The target is an adhesin from Photorhabdus.

Target sequence: MDISIESSALTLETDGQLLDNQQGRILSEGATTVTSGQLDNTAGRLQSGGDMTVDTRGHWLANPRNTNPKGGQLLSGGHLTLRTGDINNTGGMIAADGKTTLTSTALNNTQGLDRLNGDTGAWAA

Starting minibinder: MKIIVELEASPDADKGERRQILNQGLKQIPINELAEEVRSGAKRLRRRYILPYEEDPSKMVPYTVEASYDEETDTATISIVAERPIDAN

Predicted complex (target, then binder):
């Protein structure tokens, strides 16, 4: 699904159904509000110039990379608010220019390395 | 359990670095483990992570993390502040 809207707010509502943006682009220069069921942004780009709110109504959000393409990009030019069930962000990018607030049940961001243990980073330099 | 993650950059971070250090912190800070740790034991904790900057490994990115658990809502809150990358010496 490719949607490009300049200088206006974008509102997407799928009535509880899957929003499938795999390898797609949903771009806005203004604020973006998404209310959906599951959201699959695998290798996709969901980006706003202003604040972004995404509410998957308790369903999962996928923002991972495929083997060759770059990962999903979920980007806000302002604040970013995500309300979801489980999030898969393996190899993906979720970022905002302002504050990011994520409310979820589980967040999978690791790359498969056992690199964090509280007081140390992912490495021993 | 519900997990709330609040993520922001320190004002000292350059705009060009901000998205990268925030995304790195989201990926590398052990959010789920911290959430379980405050749920099962400490109720509140504060930790500091200093991680190689993915965009330039000659630098390190400090993160200050505070976690807390609210029994009434069964919710863990993980607040992460990323600071500007600094040289690794």
């Amino acid at each position: 699904m490719d949607i490009s809207i300049e200088s206006s707010a974008l509102t997407l509502e799928t009535d509880g159904q899957l929003l499938d943006n795999q390898q797609g682009r949903i771009l806005s220069e203004g604020a973006t509000t998404v209310t959906s069921g599951q959201l699959d942004n695998t290798a996709g780009r969901l980006q706003s110039g202003g604040d972004m709110t995404v509410d998957t109504r308790g369903h999962w959000l996928a923002n991972p990379r495929n083997t060759n393409p770059k990962g999903g990009q979920l980007l806000s030019g302002g604040h970013l608010t995500l309300r979801t069930g489980d999030i898969n962000n393996t190899g993906g990018m979720i970022a905002a220019d302002g504050k990011t607030t994520l409310t979820s049940t589980a967040l999978n961001n690791t790359q498969g390395l056992d690199r964090l243990n509280g007081d140390t980073g992912a490495w021993a330099a | 359990m519900k997990i709330i993650v609040e993520l922001e950059a320190s004002p000292d971070a350059d705009k060009g670095e901000r998205r990268q250090i925030l995304n790195q912190g989201l990926k590398q800070i052990p959010i789920n483990e911290l959430a379980e740790e405050v749920r099962s034991g400490a109720k509140r904790l504060r930790r500091r992570y200093i991680l190689p900057y993915e965009e330039d490994p000659s630098k390190m990115v400090p993160y200050t993390v505070e976690a807390s658990y609210d029994e009434e809502t069964d919710t863990a809150t993980i607040s992460i502040v990323a600071e500007r990358p600094i040289d690794a010496n």

All structures and outcomes here are computed rather than measured, with each effect judged by comparing modelled interfaces.

## Step 1: Positions 5, 19 and 33

Changing the binder's V to G at position 5, R to E at 19 and E to R at 33 greatly reduced predicted binding. In the first strand, G5 kept its backbone hydrogen bond to target L102 but had no side chain to pack there. In the first helix, E19 lost arginine's salt bridge to target D97 and hydrogen bond to S76. Either loss could have mattered, and the starting sequence remained the working design.

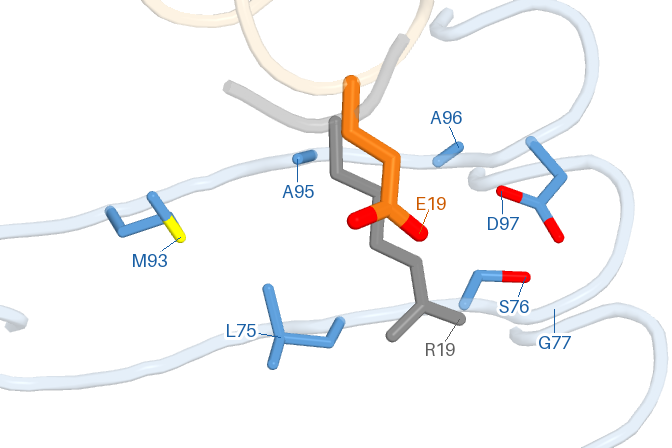
R to E at 19 near target S76, A95 and D97, with the old side chain gray, the new one orange and target residues blue. These views use one predicted model apiece and draw its polar contacts as dashes; the text follows the consensus of the predictions, so the two can differ.

## Step 2: Positions 47 and 52

Predicted binding was reduced by R to F at position 47 with P to Q at 52. The second strand gave up a salt bridge to target D119, the likelier cause, while F47 only grazed A122 and W123. Position 52 made no lasting contact either way.

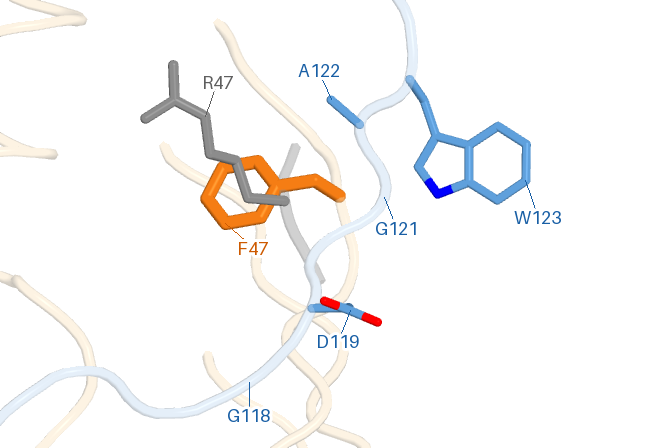
R to F at 47 near target D119, A122 and W123.

## Step 3: Positions 6, 26 and 33

E to D at position 6, L to I at 26 and E to A at 33 left predicted binding essentially unchanged. The shorter D6 exchanged a salt bridge with target K99 for a hydrogen bond to T101. I26 still packed against target I94, though no longer L102 or L107. These swaps seemed tolerable but were not kept.

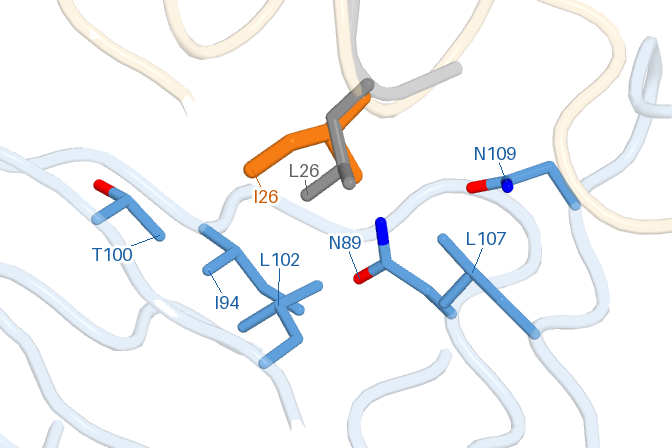
L to I at 26 near target I94, L102 and L107.

## Step 4: Positions 19 and 23

With R to Y at position 19 and N to D at 23, predicted binding improved. Y19 gave up the salt bridge but lay against target L75, A95, A96 and D97, still hydrogen bonding to the S76 backbone. D23 lost its bonds to the target backbone at G92 and I94, so the ring's broader packing was the more plausible benefit. Both changes entered the working design.

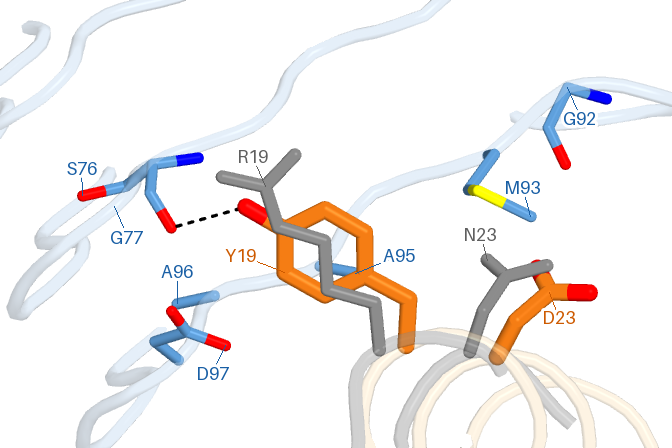
R to Y at 19 and N to D at 23 near target S76, M93, A95 and D97.

## Step 5: Positions 23, 27 and 28

Predicted binding was about the same after D to N at position 23, K to Q at 27 and Q to N at 28. N23 recovered its backbone partners and added target N89. Q27 bonded to the target backbone at N89 and G92 but lost lysine's packing on N109 and Q111. Gains and losses may have cancelled, and the working design stood.

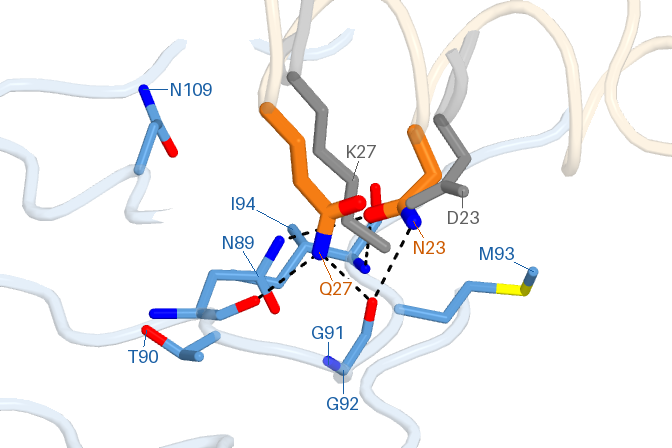
K to Q at 27 and D to N at 23 near target N89, G92 and I94.

## Step 6: Positions 18, 27 and 28

R to P at position 18, K to N at 27 and Q to N at 28 sharply reduced predicted binding. N27 bonded to target N89 but lost lysine's contacts with G92, N109 and Q111, while N28 bonded to R115. Proline, which cannot donate a backbone hydrogen bond, may also have strained the first helix.

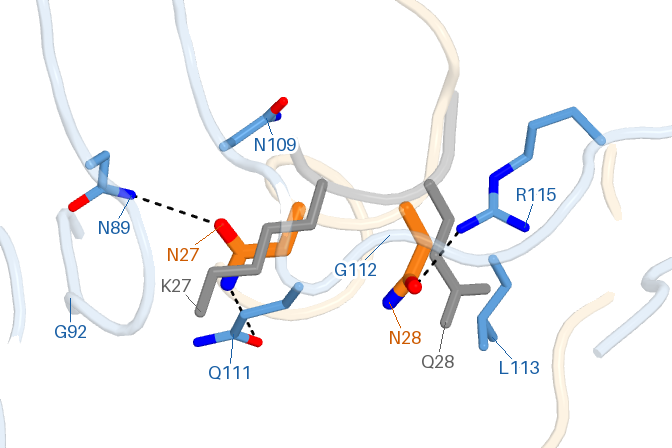
K to N at 27 and Q to N at 28 near target N89, G92 and R115.

## Step 7: Positions 17 and 27

Pairing E to S at position 17 with K to N at 27 reduced predicted binding. Position 17 had no stable contact before or after. N27 merely brushed the target loops that lysine had engaged, suggesting that asparagine was too short.

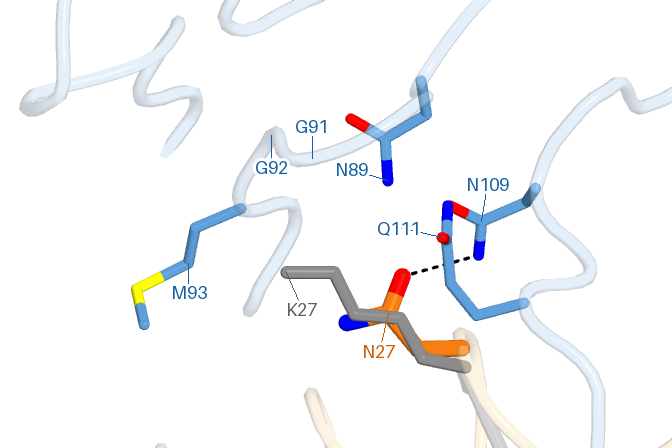
K to N at 27 near target G92, N109 and Q111.

## Step 8: Positions 26, 27 and 48

Predicted binding was greatly reduced by L to W at position 26, K to S at 27 and R to Y at 48. W26 retained packing on target I94 and L102 and added N109, while Y48 touched A124 instead of W123. The small S27 lost lysine's hydrogen bond and packing, perhaps outweighing anything tryptophan offered.

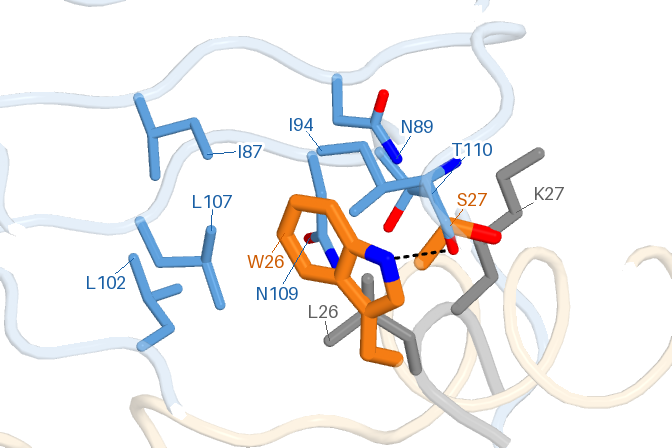
L to W at 26 and K to S at 27 near target I94, L102 and N109.

## Step 9: Positions 2, 27 and 29

K to D at position 2, K to E at 27 and I to L at 29 left predicted binding much reduced. D2 no longer packed on target T103, and E27 lost the bond to G92. A carboxylate cannot donate a hydrogen bond to a backbone carbonyl, which may explain the latter. A new salt bridge from binder E54 to target R115 did not compensate.

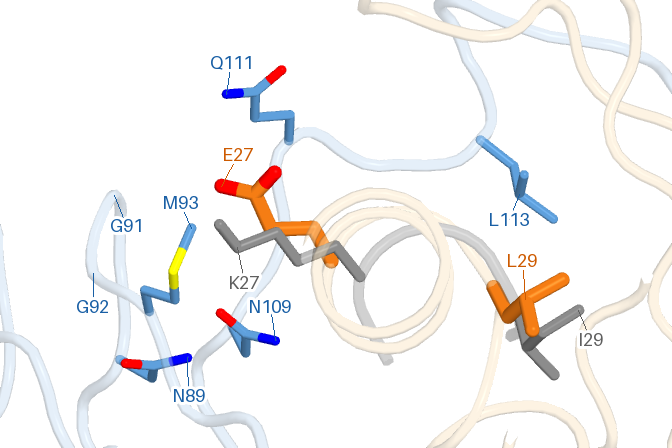
K to E at 27 and I to L at 29 near target G92, N109 and L113.

## Step 10: Positions 4, 30 and 48

After I to L at position 4, P to E at 30 and R to K at 48, predicted binding was reduced. L4 still packed on target T103, but E30 lost a faint contact with L113 and K48 left W123. Those losses, or leucine's weaker preference for strands, could have been responsible.

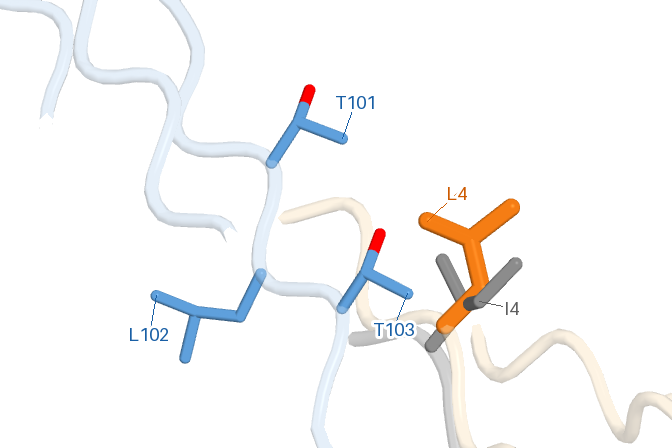
I to L at 4 beside target T101, L102 and T103.

## Step 11: Positions 5, 7 and 26

A large reduction in predicted binding followed V to I at position 5, L to W at 7 and L to N at 26. The strand kept its backbone bonds, and W7 packed on target T100 and L102. However, polar N26 left I94 and L102, and the binder shifted. That greasy patch probably suited a hydrophobic partner, though W7's bulk may also have interfered.

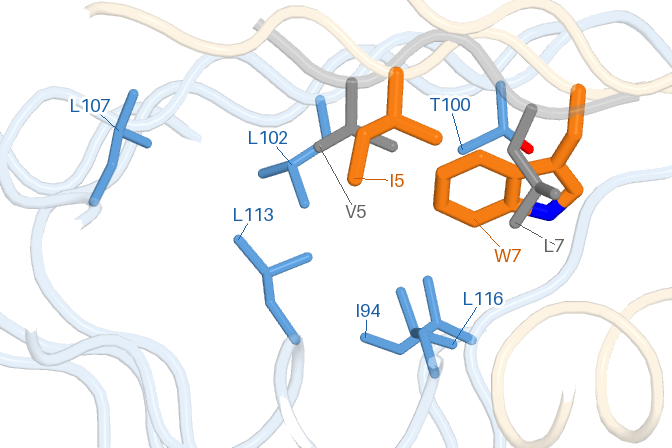
V to I at 5 and L to W at 7 near target T100 and L102.

## Step 12: Positions 6, 27 and 28

E to K at position 6, K to Q at 27 and Q to S at 28 reduced predicted binding. Q27 stayed engaged with target G92 and N109 and bonded to T110. K6 broke the salt bridge to target K99. Since step 3 had tolerated losing that bridge, the added positive charge was a likelier problem.

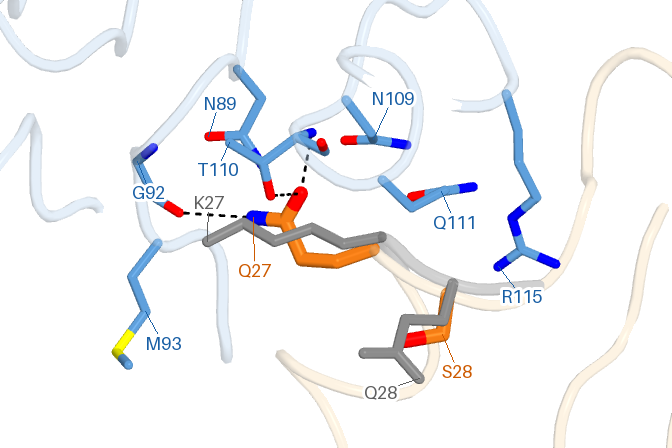
K to Q at 27 and Q to S at 28 near target G92, T110 and Q111.

## Step 13: Positions 5, 20 and 27

Predicted binding was severely reduced with V to M at position 5, Q to Y at 20 and K to Y at 27. Y20 gained packing on target M93 and A95, but Y27 left G92 for N117. The binder moved, parting its Y19 from target L75 and its L26 from L102. The larger side chains may have prevented the helix from seating as before.

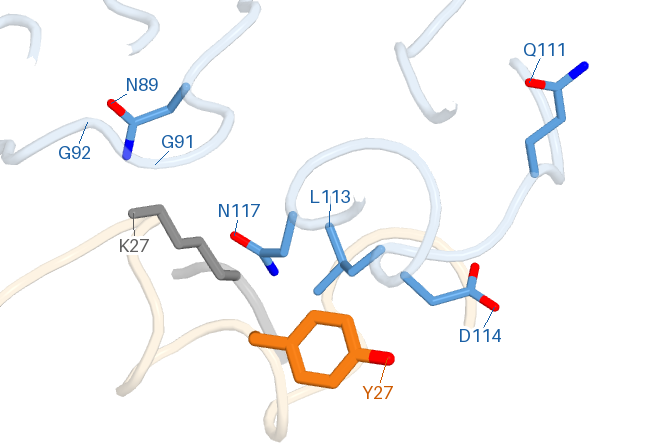
K to Y at 27 near target G92, Q111 and N117.

## Step 14: Positions 15, 26 and 27

Changing K to P at position 15, L to Q at 26 and K to G at 27 reduced predicted binding drastically. The salt bridge from K15 to target D97 vanished, as did the packing on I94, L102, N109 and Q111. The binder docked differently, probably because its helix had lost several anchors at once.

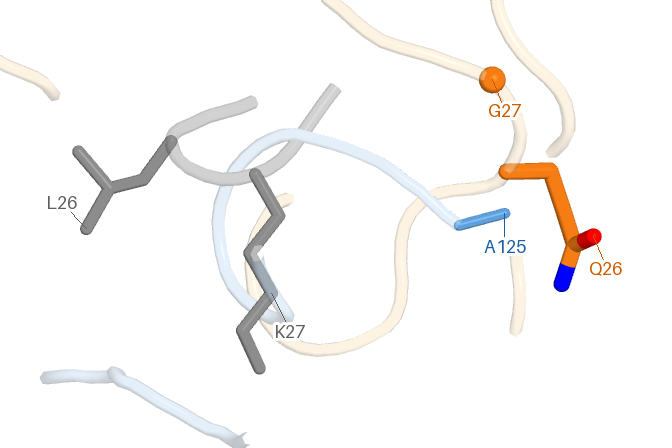
L to Q at 26 and K to G at 27 with target A125, the old binder overlaid on the new pose.

## Step 15: Positions 15 and 31

K to E at position 15 and I to L at 31 together reduced predicted binding. L31 preserved the packing on target L107. E15 replaced a salt bridge with a like charge beside target D97, making repulsion the likely explanation.

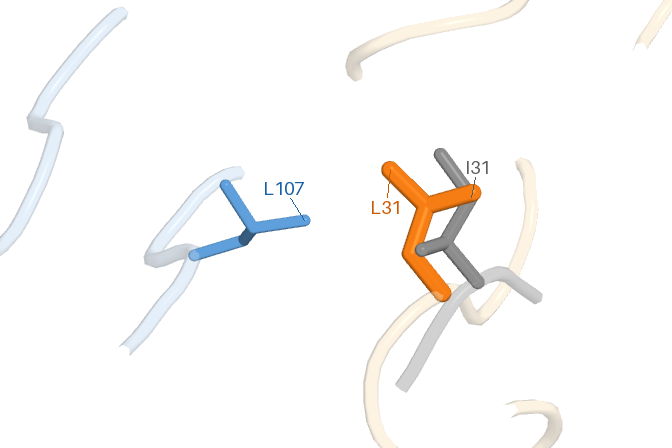
I to L at 31 beside target L107.

## Step 16: Positions 14, 23 and 27

D to P at position 14, D to N at 23 and K to Q at 27 improved predicted binding and were carried into the working design. N23 bonded to target N89 and the backbone of G92 and I94. Q27 bonded to the N89 and G92 backbone and packed on T110. Step 5 had included both amides without a gain, so P14, or retaining Q28, probably mattered. P14 made no persistent contact but may have stiffened the loop before the helix.

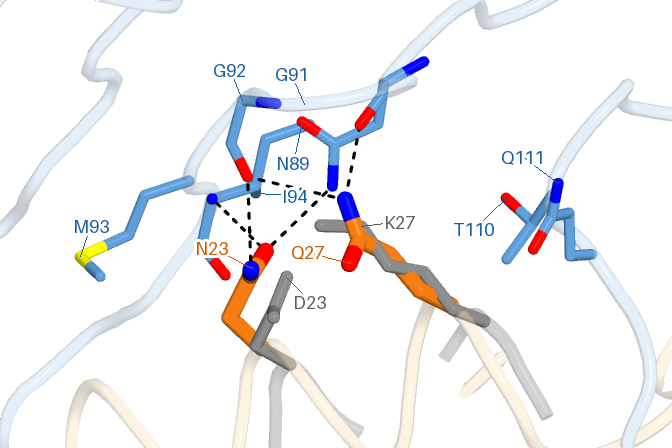
K to Q at 27 and D to N at 23 near target N89, G92, I94 and T110.

## Step 17: Positions 23, 26 and 49

N to E at position 23, L to W at 26 and Y to H at 49 greatly reduced predicted binding. E23 lost asparagine's hydrogen bonds, keeping only its packing on target M93. W26 spread onto target L107 and N109, while binder Y19 lost its contacts with S76 and D97. Tryptophan's bulk may have disturbed the helix, but no variant tested it alone.

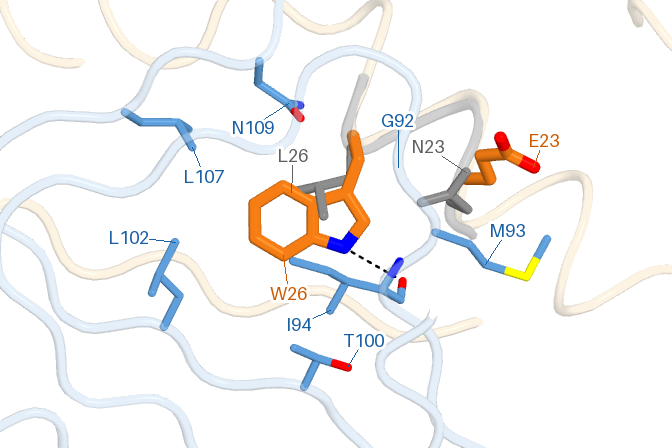
L to W at 26 and N to E at 23 near target M93, I94, L102 and L107.

## The resulting design

The best design came from step 16, with greatly improved predicted binding over the start and a confidently modelled interface. Its net changes were D to P at position 14, R to Y at 19 and K to Q at 27.

Final sequence: MKIIVELEASPDAPKGERYQILNQGLQQIPINELAEEVRSGAKRLRRRYILPYEEDPSKMVPYTVEASYDEETDTATISIVAERPIDAN

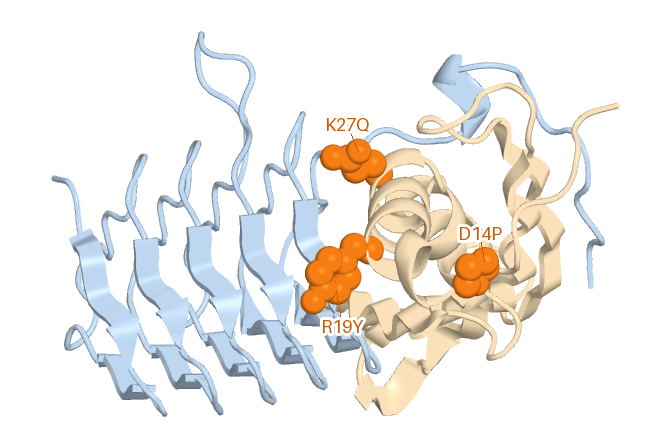
The final complex, with the target pale blue, the binder pale orange and the changed side chains as orange spheres.

The predictions favor a binder strand, positions 2 to 7, paired with the target backbone at T100, L102 and S104. V5 suited target L102, and an acidic residue at 6 suited the region around K99.

On the helix, they favor tyrosine at 19 against target L75 and A95 to D97, and asparagine at 23 bonding to N89, G92 and I94. Position 26 appeared to need a medium-sized hydrophobic side chain against target I94, and 27 a long hydrogen bond donor, glutamine or lysine, reaching G92.

They argue against acids at 15 or 19 near target D97, lysine at 6, polar residues or tryptophan at 26, and short, acidic or aromatic residues at 27. Because every step combined changes, these preferences remain inferences.